Scientist: How does a nanobody grip a surface where greasy methionines and valines lie among charged side chains and polar loops? That is the problem posed by this site on an SCP2 domain-containing protein from Burkholderia.

The target sequence is MNAVDALQQLPTLYRGGDHVNKTIQFDISQPTYLRIRDGQCSAVEGQADDADLTLRLSDDDLVDLLSGKLDSTMAVMSGKLKLSGDVMLAQQIETLFDTKSLL

The starting nanobody is QVQLVESGGGLVQAGGSLRLSCAASGRTDGITAMGWFRQAPGKEREFVAVVSVSSGSTDYAHSVKGRFTISRDNAKNTVYLQMNSLKPEDTAVYYCAVDRYDPDGELERYWGQGTQVTVSS

In silico complex, binder last:
Amino acid sequence: MNAVDALQQLPTLYRGGDHVNKTIQFDISQPTYLRIRDGQCSAVEGQADDADLTLRLSDDDLVDLLSGKLDSTMAVMSGKLKLSGDVMLAQQIETLFDTKSLL
Amino acid sequence: QVQLVESGGGLVQAGGSLRLSCAASGRTDGITAMGWFRQAPGKEREFVAVVSVSSGSTDYAHSVKGRFTISRDNAKNTVYLQMNSLKPEDTAVYYCAVDRYDPDGELERYWGQGTQVTVSS
């Protein structure tokens, strides 16, 4: 599974919640963002104008992060992952999405 | 607000071993990762090793994989770096680093003062 395919699958794994209205930008080889509004999530290729959180990392590291092979706090220190914006949202990604169902 | 104290540096012959330790004190709640960096004369500081506080997972720079091992003692807020099969290229000031998440949503990195490691031929 490549990085864009993984991001495109995440909306189907979104756990739901009416209180989250956030945009998460993934700056991978093909930039892609997740938009969460009113209990729904969509994935869009491109750059968001208003991202609440931006993650910058390689395609392979993103796949490893989503599959649980790569710990996010470790990735930040080692430089594999650069965060800007709402870093609390970064820690909530596994809460927002059923990432263990991702293949 | 986090104080880091490294120890264990020194002079060692090539092929030898050293163990570095780093004790964290002060505002240690919210530490997410602990690790080591090094800076050789005339070079930029480079990542060496990291351990995740929550998962215990580790990672290493390619140049030290198989020779260095990072570990942590949760009860003491202390991180260690076991350095085996040392080479002259490992000569550097070694810095302890800690990433801490504060309640206001910022992730900050704290540094120790460094400990010198010198590997002679």

Colleague: All structures and outcomes here are computed, not measured. Numbering runs sequentially along each chain, without an antibody scheme.

The target's helical M77 meets binder A33, F37, V50, D99 and R109, while target M74 meets CDR2. Binder S52 and S55 hydrogen-bond to target D71, and binder D59 forms a salt bridge with target K80.

Scientist: Is it correct that the mutant with G105N and L107I, both in CDR3, is predicted to outperform the start?

Colleague: Correct, and it becomes the current lead. Both old residues only graze the target. N105 now rests against target D86, and branched I107 against target V76 and V87. A few contacts elsewhere disappear, but the fuller packing probably compensates, though neither replacement is tested alone.

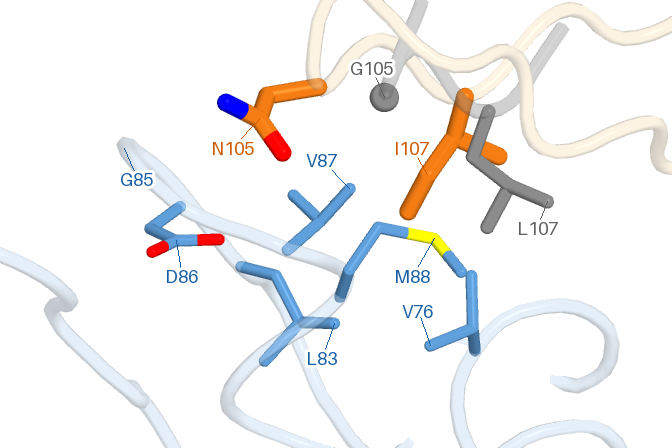
G105N and L107I near target V76, D86 and V87, with old side chains gray, new ones orange and target residues blue. In every panel, a dashed line is a polar contact in that particular model; a bond that most other predictions lack is treated as absent in the text.

Scientist: Does S57R, in CDR2, outperform the current lead?

Colleague: No, they are predicted to perform alike, so serine stays. Arginine keeps the contact with target M74 and reaches the backbone of target G68 with a hydrogen bond. Binder D59 loses touch with M74, perhaps offsetting that gain.

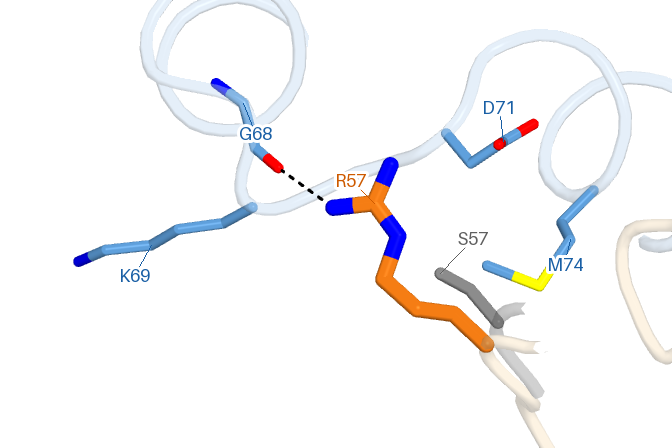
S57R near target G68, K69, D71 and M74.

Scientist: Does Y101F, in CDR3, weaken or strengthen the grip?

Colleague: Neither, the predicted grip is essentially unchanged, and tyrosine stays. Phenylalanine keeps target M88 and Q91 and adds V87, suggesting that the hydroxyl contributes little.

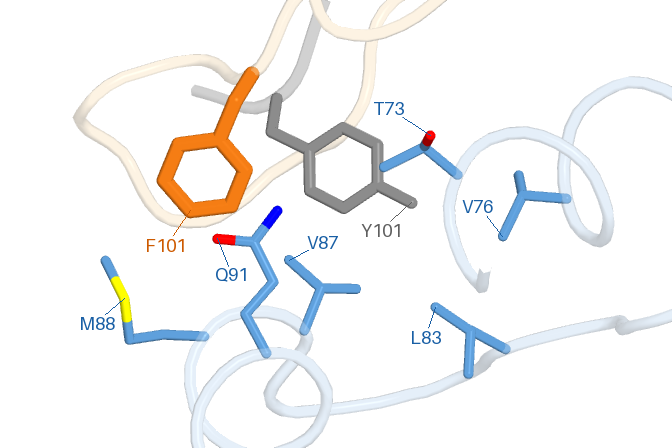
Y101F near target V87, M88 and Q91.

Scientist: Would it be correct to expect gains from T32D in CDR1, with Y101L and R109I in CDR3?

Colleague: No, the mutant is predicted to underperform badly, with no reliable placement on the target. It puts a charge where T32 meets target T73, removes the ring, and deletes the arginine that hydrogen-bonds to target V76's backbone. Any of these could be responsible.

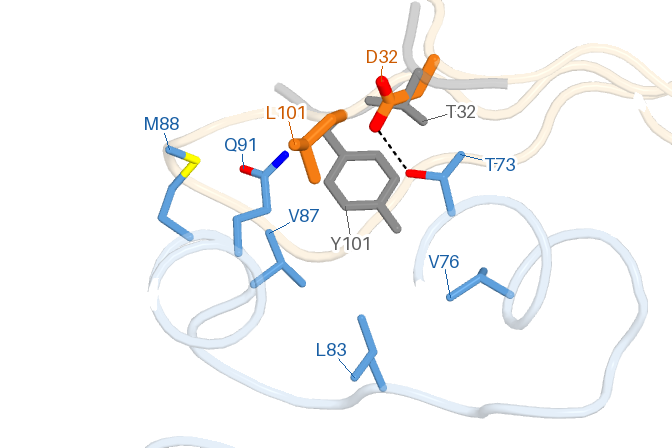
Y101L and T32D near target T73, M88 and Q91.

Scientist: Does combining D59S in CDR2 with V98M and I107M in CDR3 beat the current lead?

Colleague: No, it fares far worse in the prediction. S59 touches target M74 but cannot form the salt bridge to K80. M107 keeps target V87 but loses V76, and M98 finds no lasting partner. Binder S52 also releases target D71, so several losses may add up.

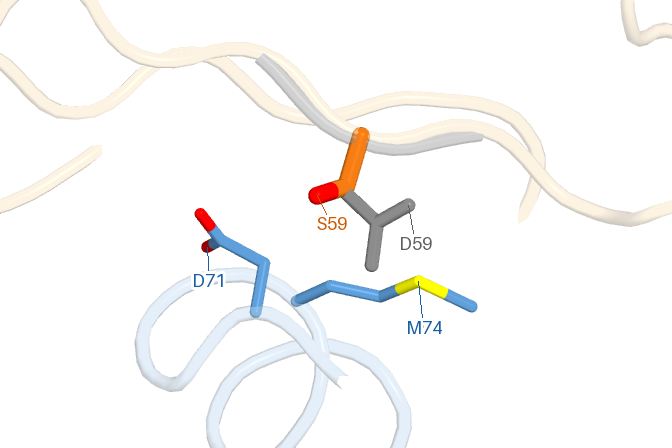
D59S near target D71 and M74, with the old binder laid onto the new pose.

Scientist: Do V50L, V51M and S52P, all in CDR2, loosen or tighten the hold?

Colleague: They loosen the predicted hold greatly, leaving the binding position uncertain. V50 sits against target M74 and M77, where leucine may fit poorly, while V51 is marginal. Proline cannot supply S52's hydrogen bond to target D71 and may distort the loop.

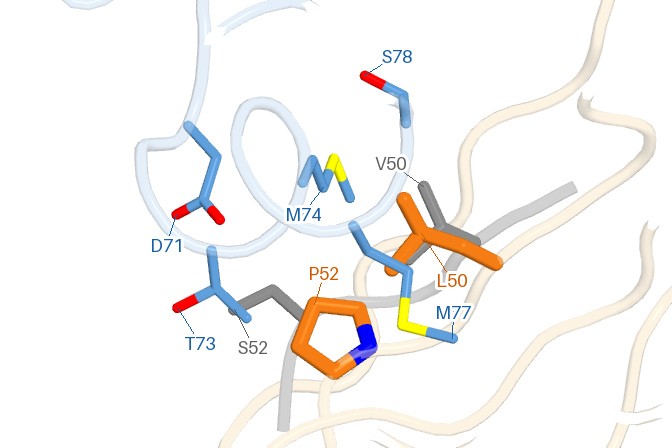
V50L and S52P near target D71, M74 and M77.

Scientist: Is it fair to say that T32A and V50M, with A97Y in CDR3, outperform the current lead?

Colleague: No, they are predicted to do far worse, and no convincing complex emerges. Alanine trims the side chain facing target T73, while the other replacements add bulk near target M77. Crowding is a plausible cause.

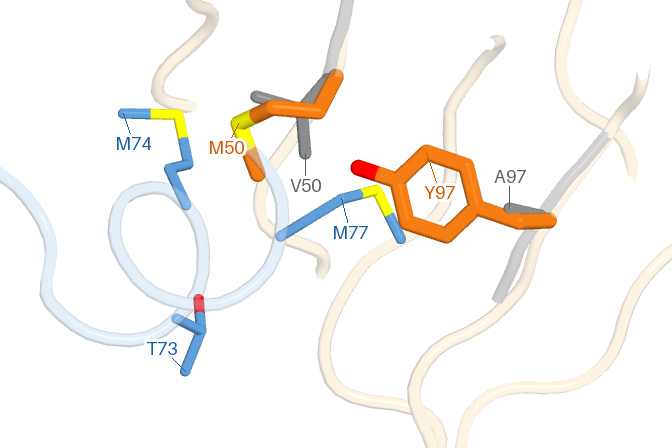
V50M and A97Y near target T73, M74 and M77, with the mutant laid onto the earlier design's pose.

Scientist: Does the CDR3 pair D99Y and Y101F bind better?

Colleague: No, predicted binding is far poorer, without a dependable pose. Y101F alone is neutral, so suspicion falls on D99Y. Aspartate lies against target M77, and a large ring may not fit there, however well aromatics usually suit methionine.

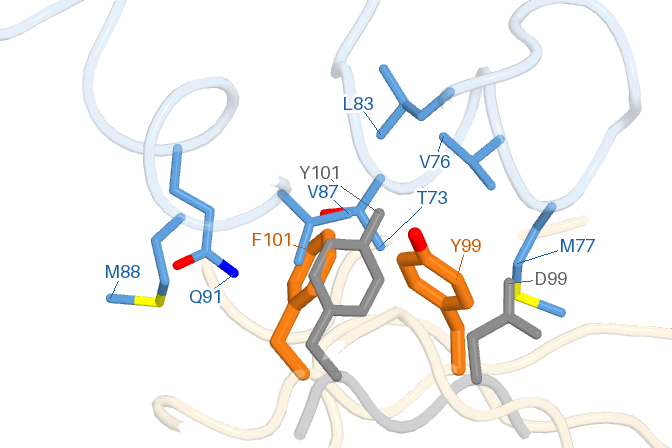
D99Y and Y101F near target M77, V87 and M88.

Scientist: Does G35R, in CDR1, weaken or strengthen binding?

Colleague: It sharply weakens predicted binding, and the nanobody has no clear seat. Glycine only brushes target M77, but its lack of a side chain may leave room that a long, charged arginine would take away.

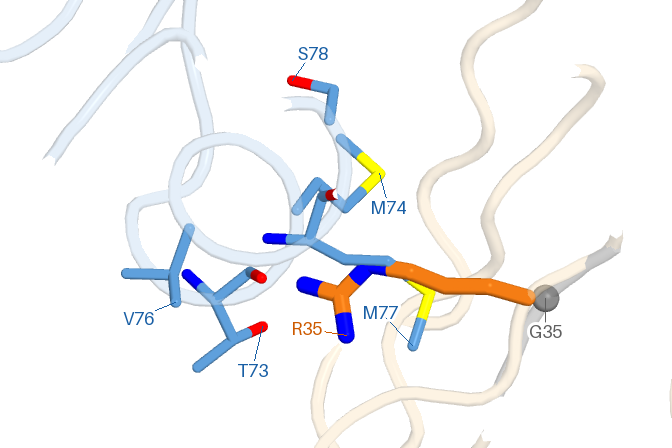
G35R near target M74 and M77, with the mutant laid onto the earlier design's pose.

Scientist: Is it correct that T32Q, S52K and S57R together outperform the current lead?

Colleague: Correct, by prediction, and all three carry forward. Q32 trades contact with target T73 for a hydrogen bond to Q91. K52 replaces serine's hydrogen bond to target D71 with a salt bridge and lies along T73 and M74, although binder S55 lets go of D71. R57 bonds to the backbone of target G68 and K69. Since S57R alone is neutral, the gain presumably needs at least one of the other two.

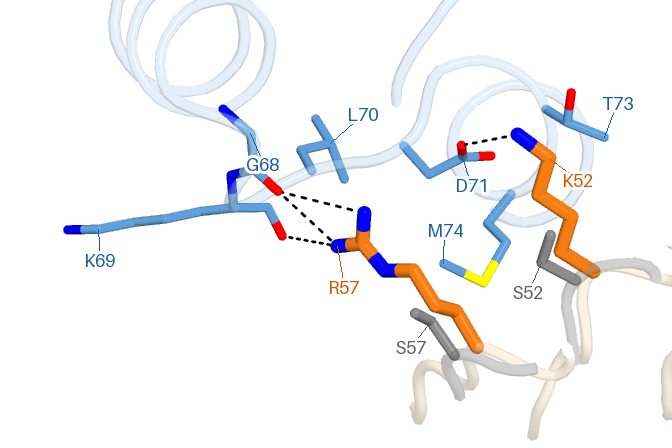
S52K and S57R near target G68, K69, D71 and M74.

Scientist: Does D102S, in CDR3, improve on that?

Colleague: Yes, it is predicted to outperform it and becomes the current lead. Aspartate has no regular target partner, and serine merely skims target M88. However, binder N105 gains hydrogen bonds to target D86 and the backbone of V87 and M88. Removing the charge may let the loop settle, an indirect benefit.

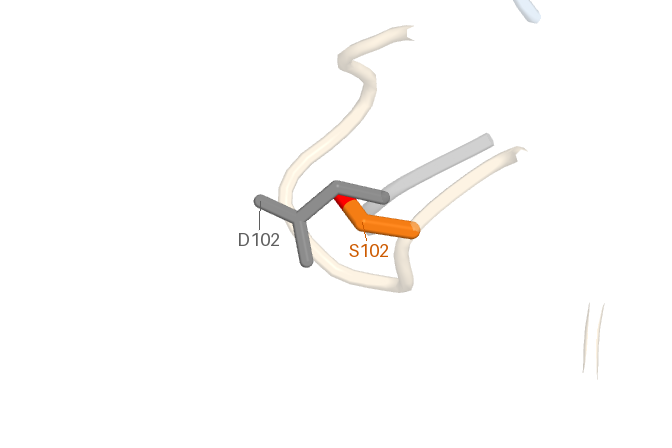
D102S, with no target residue close enough to be drawn.

Scientist: Does R109L loosen or tighten the grip?

Colleague: It loosens the predicted grip drastically, and no trustworthy pose remains. In the current lead, arginine lies against target M77 and hydrogen-bonds to the backbone of V76 and M77. Leucine offers only a greasy surface, so those bonds probably matter.

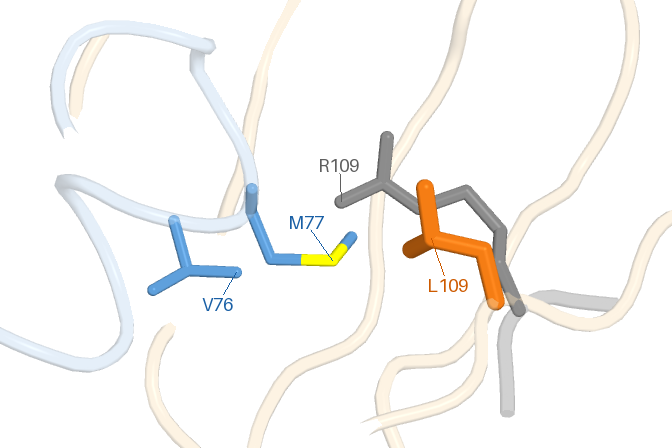
R109L near target V76 and M77.

Scientist: Is it correct to expect Y101R with R109Q to come out ahead?

Colleague: No, the mutant is predicted to fall far behind. R101 retains target M88 but loses the ring's contacts with T73 and Q91. Q109 is polar but shorter than arginine, makes neither backbone bond and hardly reaches target M77. The bonds to target K80 and D86 also go.

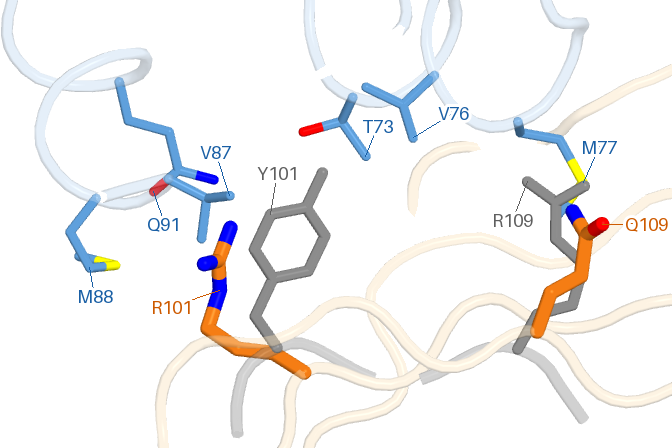
Y101R and R109Q near target V76, M77 and M88.

Scientist: Does G35N with D99H outperform the current lead?

Colleague: No, it is modelled as far weaker, with its placement unresolved. Both replacements enlarge residues beside target M77, again suggesting little spare room, though their effects cannot be separated.

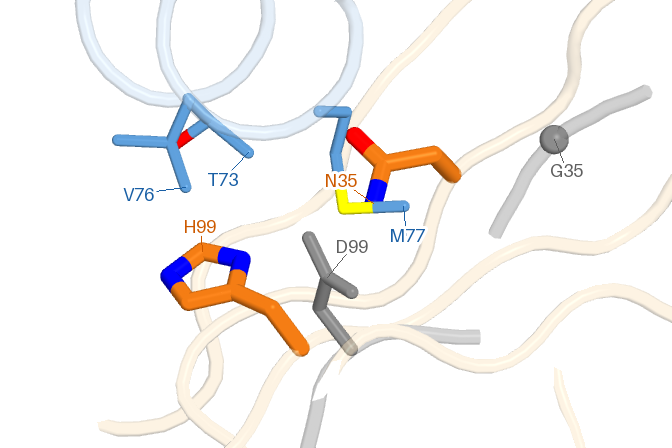
D99H and G35N near target T73, V76 and M77.

Scientist: Do Q32I, R57K and I107L weaken or strengthen the hold?

Colleague: They weaken the predicted hold greatly. I32 touches target T73 but cannot hydrogen-bond to Q91. K57 keeps the charge and the target M74 contact, yet loses both backbone bonds. L107 only grazes target V76 and V87, and binder N105 loses target D86. Similar side chains need not make the same contacts.

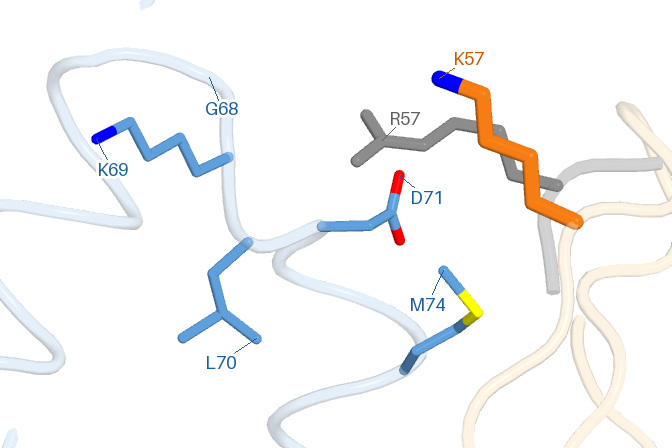
R57K near target G68, K69 and M74.

Scientist: Is it fair to expect better binding from A33V and G35T in CDR1, plus Y101N?

Colleague: No, predicted binding is much worse, and no credible arrangement appears. Two branched side chains may crowd target M77, while asparagine lacks the broad ring that spans target T73, M88 and Q91.

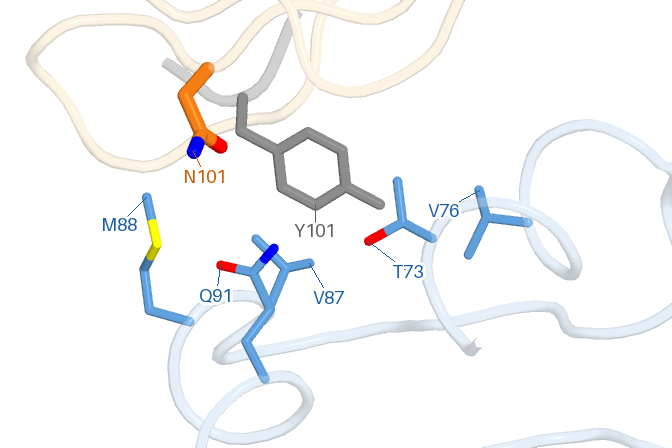
Y101N near target T73, M88 and Q91, with the mutant laid onto the earlier design's pose.

Scientist: Does G35R with R109K beat the current lead?

Colleague: No, it trails badly in the prediction, without a well-defined complex. Lysine lacks arginine's forked tip for bonding to the target backbone at V76 and M77. But G35R is damaging alone, so this says little about lysine.

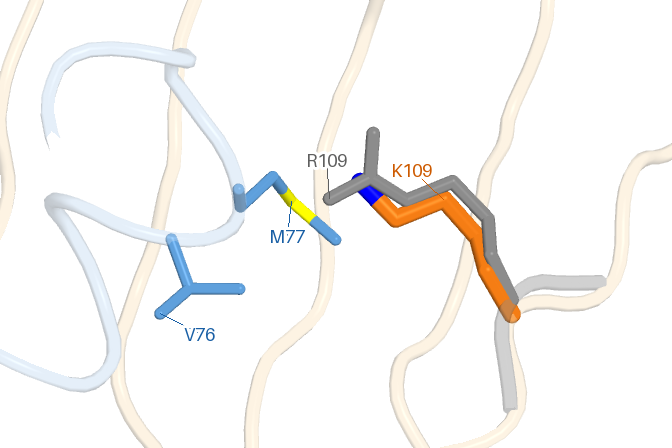
R109K near target V76 and M77, with the mutant laid onto the earlier design's pose.

Scientist: Does R57I weaken or strengthen the grip?

Colleague: It weakens the predicted grip, so arginine stays. Isoleucine touches target D71 and M74 but cannot bond to the backbone of G68 and K69, and binder Q32 loses its bond to target Q91. Arginine's bonds seem useful in this setting, despite its earlier tie with serine.

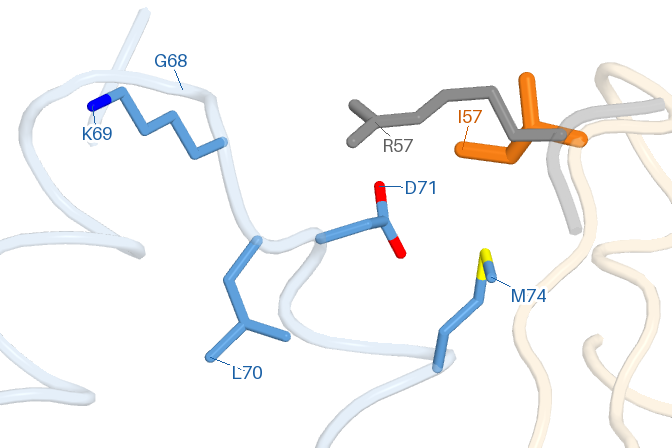
R57I near target G68, K69, D71 and M74.

Scientist: Which design is best overall?

Colleague: The one carrying T32Q, S52K, S57R, D102S, G105N and L107I. It is predicted to bind far better than the start, with a confidently modelled interface.

Its sequence is QVQLVESGGGLVQAGGSLRLSCAASGRTDGIQAMGWFRQAPGKEREFVAVVKVSSGRTDYAHSVKGRFTISRDNAKNTVYLQMNSLKPEDTAVYYCAVDRYSPDNEIERYWGQGTQVTVSS

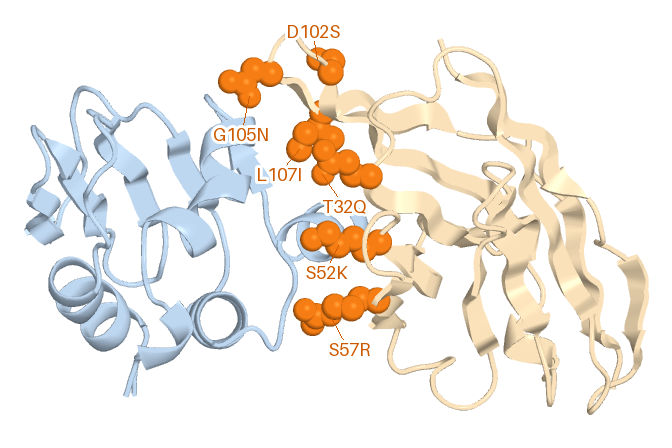
The final complex, with target pale blue, binder pale orange and side chains that differ from the start as orange spheres.

Scientist: So what does this target want from a binder?

Colleague: The predictions favor a snug cradle for target M77, lined by binder A33, F37, V50 and D99, with glycine at 35. They favor an aromatic ring at binder 101 against target M88, and isoleucine at 107 against target V76 and V87.

Around that core they favor well-placed polar partners. Binder K52 and D59 pair with target D71 and K80, and binder Q32 reaches target Q91. Binder R57, N105 and R109 hydrogen-bond to the target backbone, with serine at 102 apparently helping N105. Several of these preferences rest on grouped replacements and are tentative. The predictions argue most clearly against adding bulk around target M77 and against swapping either backbone-binding arginine for a purely hydrophobic side chain.